User: The target is a LuxR-family bacterial regulatory protein from Streptomyces: MLRSSEEIKTAIVKLLSQGYDDKVVAKRLGISLRTFQPHLADIMRRIGARNRLHAGYLLRDLDISHEKAVEQQER

The starting nanobody, numbered sequentially, is: QVKLEESGGGSVQAGGSLRLSCAASGHTSGVLSMGWFRQVPGKEREGVARILISFGVTWYADSVRDRFTISQDNAKNTVYLQMNSLKLEDTAIYYCTLRQIRSPGSGGTETVWGQGTQVTVSS

A model of the two together, with the target as the first chain:
């Protein structure tokens, strides 16, 4: 079964939002870092991230499990 | 300024369904996500569902998984929360939320909260 580019990107977003680093995400998805990088670049462009650190910031609060009110200080 | 307008709350018997709507209006530097939180008076707010606008990826609290569905209508800047198989413990004030990137150049985000809509589930 072939995974589409969008399916791969969706999985990357889910895993990064849970706090896994890039190498772990790539390994878990069975892809090389070389294959991972273009997907990450597209994710960053679409979410408006300026760099990798900013992408981490934007993605960290997407996982809603046990969401804490104190993490809402940007409000 | 972004404003959120919730609708669709009300009273329903256990096992019933409700559909909440949240429309976003006004100016924004870029919407990252929209979602729903709920709060029982006297308890902390808890996340219910969230959708990443650019990808349509969704997240749910374990307590509502398989019963609630968040979806979006890109043309209307609106998200919905379909709540099925409602339980007494789903009774709460439901708040629509929107997370946006602050003004260009800052890189930070902020969360906009709706006024809340009451959902009451009775036996």
């Amino acid at each position: 079964m072939l995974r589409s580019s969008e399916e791969i990107k969706t999985a990357i977003v889910k895993l990064l939002s849970q706090g896994y680093d890039d190498k772990v995400v790539a390994k878990r998805l069975g892809i090389s870092l070389r294959t991972f990088q273009p997907h990450l670049a597209d994710i960053m462009r679409r979410i408006g991230a300026r760099n990798r650190l900013h992408a981490g910031y934007l993605l960290r609060d997407l996982d809603i499990s046990h969401e804490k009110a104190v993490e809402q200080q940007e409000r | 300024q972004v404003k959120l307008e919730e609708s669709g709350g009300g009273s329903v018997q256990a096992g019933g369904s409700l559909r909440l709507s949240c429309a976003a209006s006004g100016h924004t530097s870029g919407v990252l996500s929209m979602g729903w939180f709920r709060q029982v008076p006297g308890k902390e707010r808890e996340g219910v569902a969230r959708i990443l606008i650019s990808f349509g990826v969704t997240w749910y609290a374990d307590s509502v998984r398989d019963r609630f569905t968040i979806s979006q209508d890109n043309a209307k800047n609106t998200v919905y929360l379909q709540m099925n198989s409602l339980k007494l413990e789903d009774t709460a004030i439901y708040y629509c939320t929107l997370r946006q990137i602050r003004s260009p150049g800052s890189g930070g985000t902020e969360t906009v909260w709706g006024q809340g809509t009451q959902v009451t589930v009775s036996s």

All structures and outcomes here are computed rather than measured.

The first candidate is F55→V in the binder's CDR2, where phenylalanine rests against target K9, I43, R46 and I47. What happens?

Expert: Predicted affinity is much lower, and no reliable pose emerges. Valine may be too short to reach this helical surface.

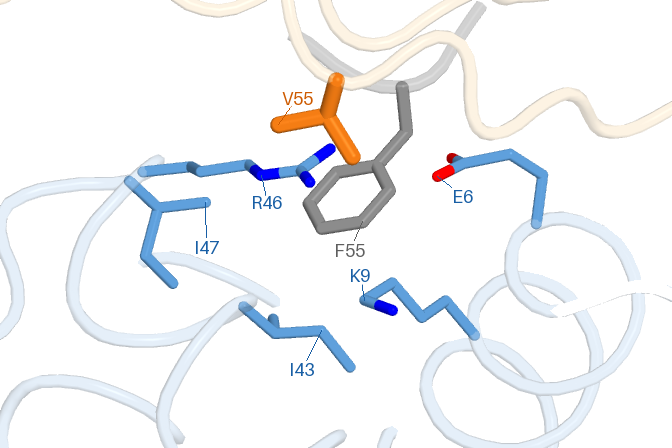
F55→V beside target K9, I43, R46 and I47, with the old side chain gray, the new one orange and target residues blue. The close-ups each come from a single predicted structure, whose polar contacts are dashed; the discussion ignores those that don't recur across predictions.

User: What about V57→Q? This CDR2 valine lies against target T10 and K14.

Expert: The calculation strongly disfavors it and cannot place the binder confidently. A longer, polar side chain probably suits the carbon-rich parts of those residues poorly.

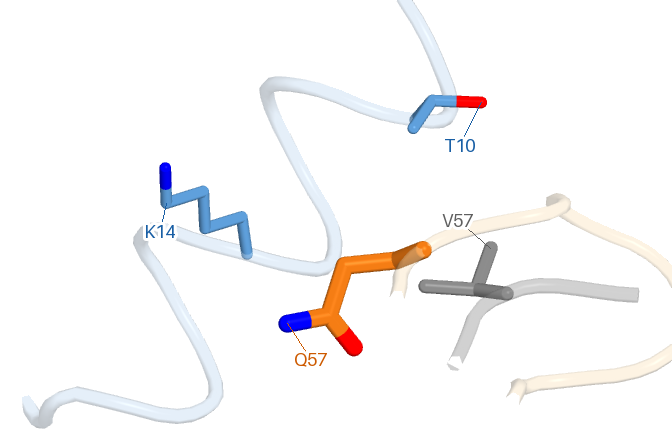
V57→Q beside target T10 and K14.

User: In CDR3, G107 hydrogen-bonds through its backbone to target H54. How does G107→K fare?

Expert: Predicted affinity is essentially unchanged. Lysine only grazes target R50, H54 and Y57, while new contacts, including binder I101 against target L58, may offset the lost bond.

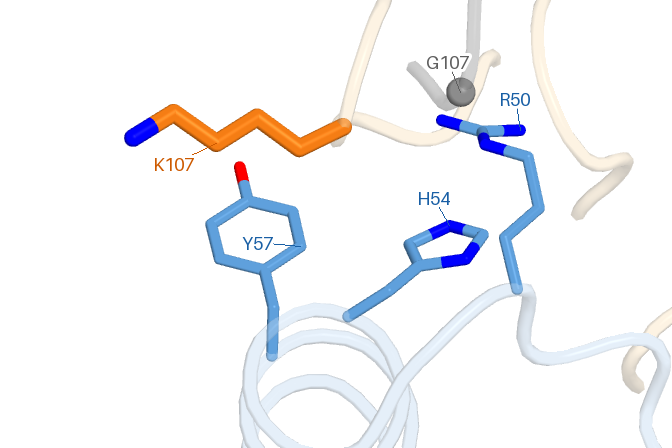
G107→K near target R50, H54 and Y57, with the old binder laid onto the new pose.

User: And L52→T, where the CDR2 leucine meets target L62?

Expert: The modelled interface deteriorates sharply. Threonine still meets L62, but binder R50 loses target D61 and L62, and binder S54 loses its bond to target R46. Leucine's shape may support these neighbors.

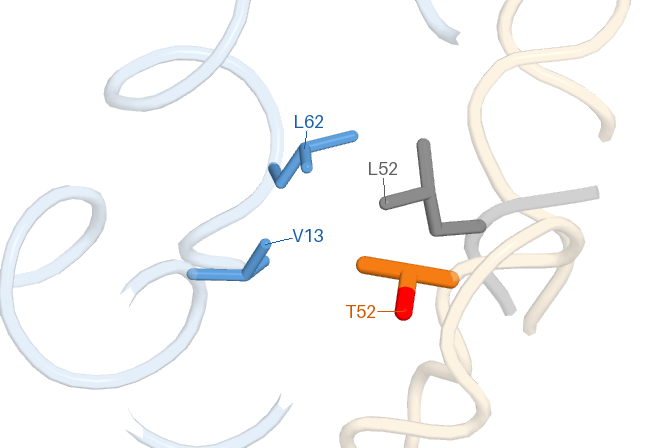
L52→T beside target V13 and L62.

User: The backbone of G105 in CDR3 bonds to target R50. What does G105→D do?

Expert: The calculation is indifferent. The backbone bond persists, and aspartate forms no salt bridge with the arginine.

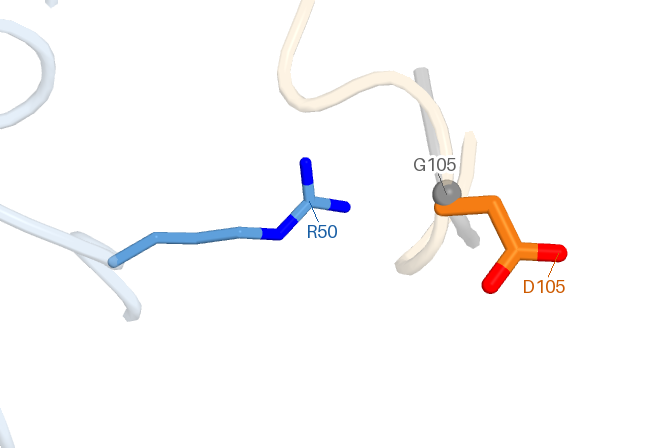
G105→D beside target R50.

User: Next come G108→Y and T111→D together in CDR3. The old residues just brush target Y57 and E74, respectively.

Expert: Predicted affinity is higher, making this the running best. Y108 only skims target Y57, D111 has no lasting contact, and binder R50 gains packing against target I64. The contacts don't clearly explain the gain, and neither substitution can be credited alone.

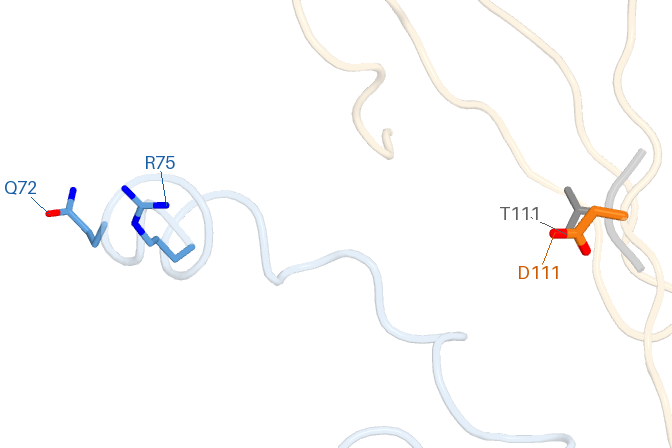
T111→D near target Q72 and R75.

User: On that background, what about L32→I? This CDR1 leucine leans on target L58.

Expert: It is predicted to bind more weakly. Isoleucine loses L58 and hardly reaches target I47, while binder T109 loses its bonds to target Y57. Branching nearer the backbone probably fits less well.

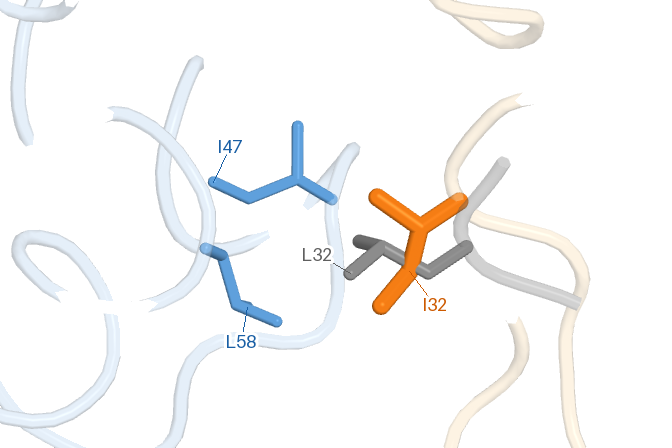
L32→I beside target I47 and L58.

User: In the running best, binder L52 sits against target I47. How about L52→Y?

Expert: Predicted affinity is far lower. Tyrosine makes only glancing contact with target L59, and binder W59 loses target V13 and S17. Together with the threonine result, this suggests a site needing a medium-sized hydrophobe.

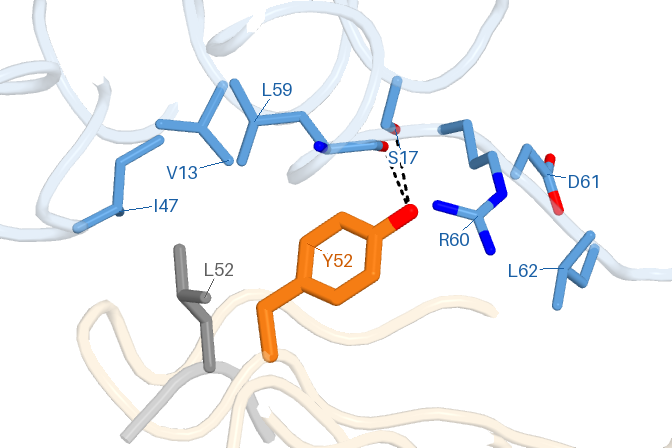
L52→Y among target V13, S17, I47, L59 and L62.

User: What does F55→Q do to the ring's contacts with target K9, I43, R46 and I47?

Expert: The substitution is heavily disfavored by the calculation, leaving no dependable pose. Glutamine is longer than valine but polar, so the site probably needs nonpolar character as well as reach.

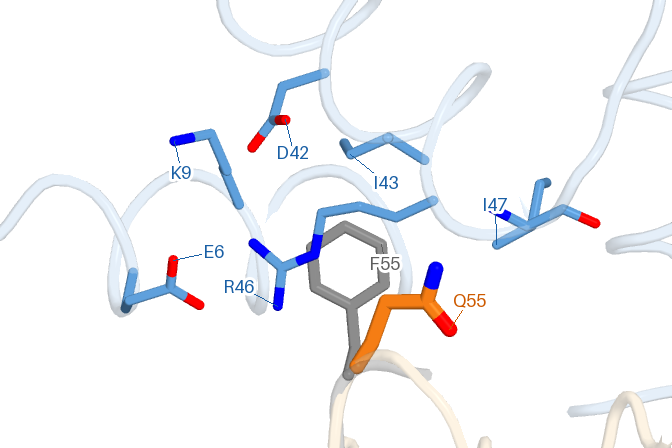
F55→Q near target K9, I43, R46 and I47, with the variant laid onto the earlier design's pose.

User: Now S54→F in CDR2 with Y108→W. Serine touches target R46 and bonds to it through the backbone; tyrosine brushes target Y57.

Expert: The pair is predicted to bind much more weakly. F54 contacts target R46 and I47, and W108 settles against target Y57, but the backbone bond disappears and binder R99 approaches the like-charged target R60. Added bulk may distort the fit, though either substitution could be responsible.

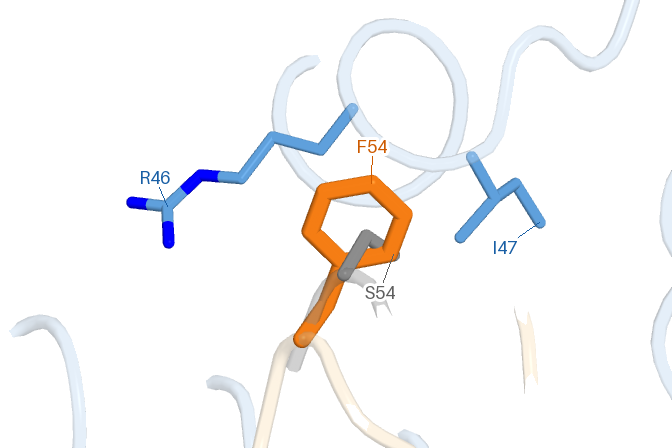
S54→F beside target R46 and I47.

User: S33 in CDR1 scarcely reaches target L62. What follows from S33→H?

Expert: The modelled interface improves, and this becomes the running best. Histidine packs against L62, plausibly filling space serine leaves empty. Binder W59 also regains target K14, and binder R99 regains a salt bridge to target D61.

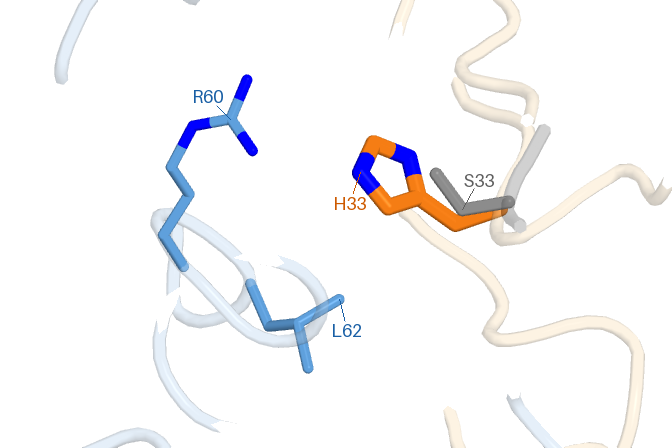
S33→H beside target R60 and L62.

User: And G107→Q, at the glycine whose backbone bonds to target H54?

Expert: Predicted affinity holds steady, so glycine stays. Glutamine keeps the bond and adds packing against target R50 and H54. As with lysine, there seems to be room but little to gain.

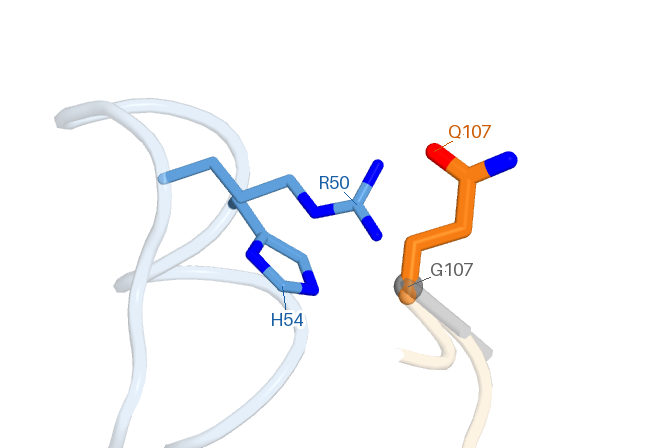
G107→Q beside target R50 and H54.

User: S106 in CDR3 lightly touches target R50. How does S106→E compare?

Expert: The calculation rates it about equal. Glutamate bonds to that arginine through its backbone, without pairing charges. Binder R50 gains a salt bridge to target E67 while binder R99 loses one to target D61, perhaps cancelling out.

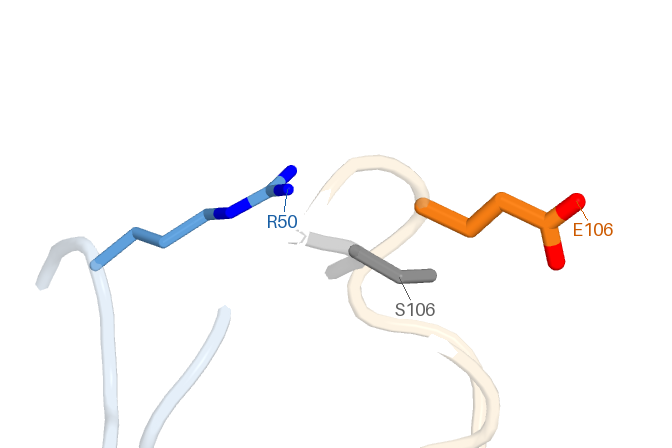
S106→E beside target R50.

User: Binder F55 now contacts target K9, I43 and R46. What about F55→L?

Expert: It is predicted to bind more tightly and becomes the running best. Leucine retains only R46, which binder S54 now also packs against. The shrunken contact doesn't explain the gain, but leucine is longer than valine and less polar than glutamine, so nonpolar reach may matter more than a ring.

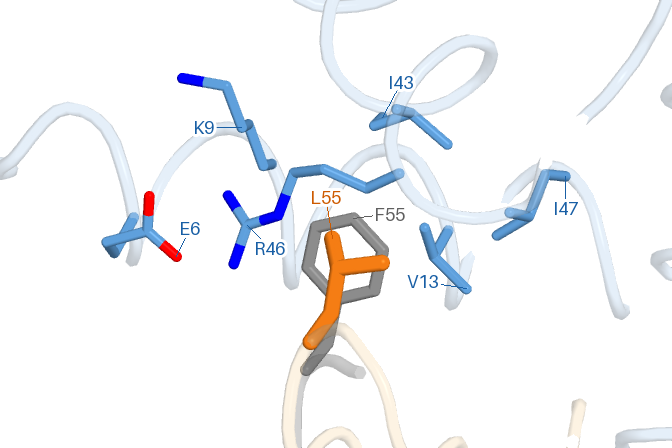
F55→L among target K9, V13, I43, R46 and I47.

User: R99 in CDR3 forms a salt bridge with target D61 and lies near target R60. What does R99→K change?

Expert: Predicted affinity stays about level. Lysine loses the bridge and remains near R60. New packing, including binder L52 against target V13 and I47, may compensate.

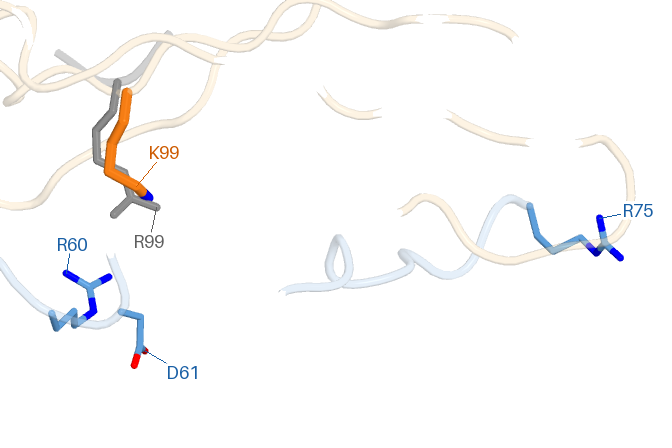
R99→K near target R60, D61 and R75.

User: And G105→N, where glycine's backbone bonds to target R50?

Expert: The modelled interface is neither better nor worse. Asparagine preserves the bond, as aspartate does, suggesting the backbone matters more here than the side chain.

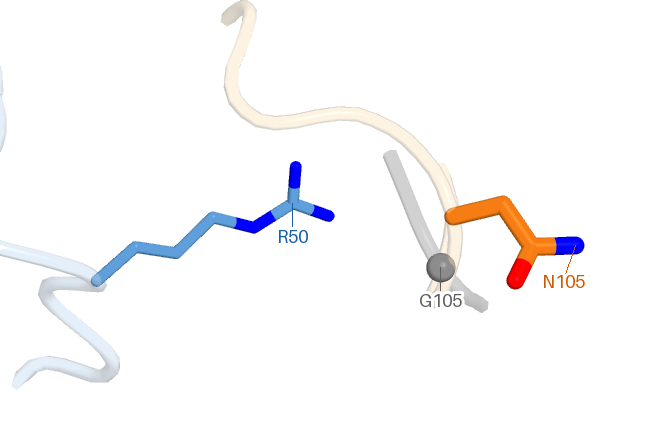
G105→N beside target R50.

User: Which design comes out best, and what does this target want?

Expert: The best carries S33→H, F55→L, G108→Y and T111→D. Its modelled interface is confident, and its predicted affinity is much higher than the starting design's.

Its sequence is: QVKLEESGGGSVQAGGSLRLSCAASGHTSGVLHMGWFRQVPGKEREGVARILISLGVTWYADSVRDRFTISQDNAKNTVYLQMNSLKLEDTAIYYCTLRQIRSPGSGYTEDVWGQGTQVTVSS

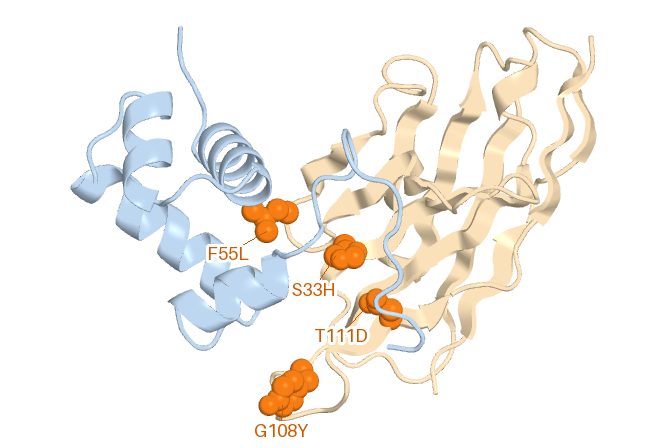
The final complex, with the target pale blue, the binder pale orange and side chains differing from the start as orange spheres.

The predictions favor a closely fitted, largely nonpolar CDR2: leucine at 52, leucine at 55 against target R46, and valine at 57 against target T10 and K14. In CDR1, they favor leucine at 32 against target I47 and L58, and histidine at 33 against target L62. Binder W59, covering target V13, K14, S17, L62 and D63, and binder R50, bonding to the backbone of target D61 and L62, also look central, though neither is varied.

CDR3 is more forgiving. Binder positions 105 and 107 use backbone bonds to target R50 and H54, and the charged or polar replacements at 105 through 107 bring no predicted gain. Y108 and D111 are supported only as a pair.

The calculation argues against threonine or tyrosine at 52, valine or glutamine at 55, glutamine at 57, isoleucine at 32, and combining F54 with W108.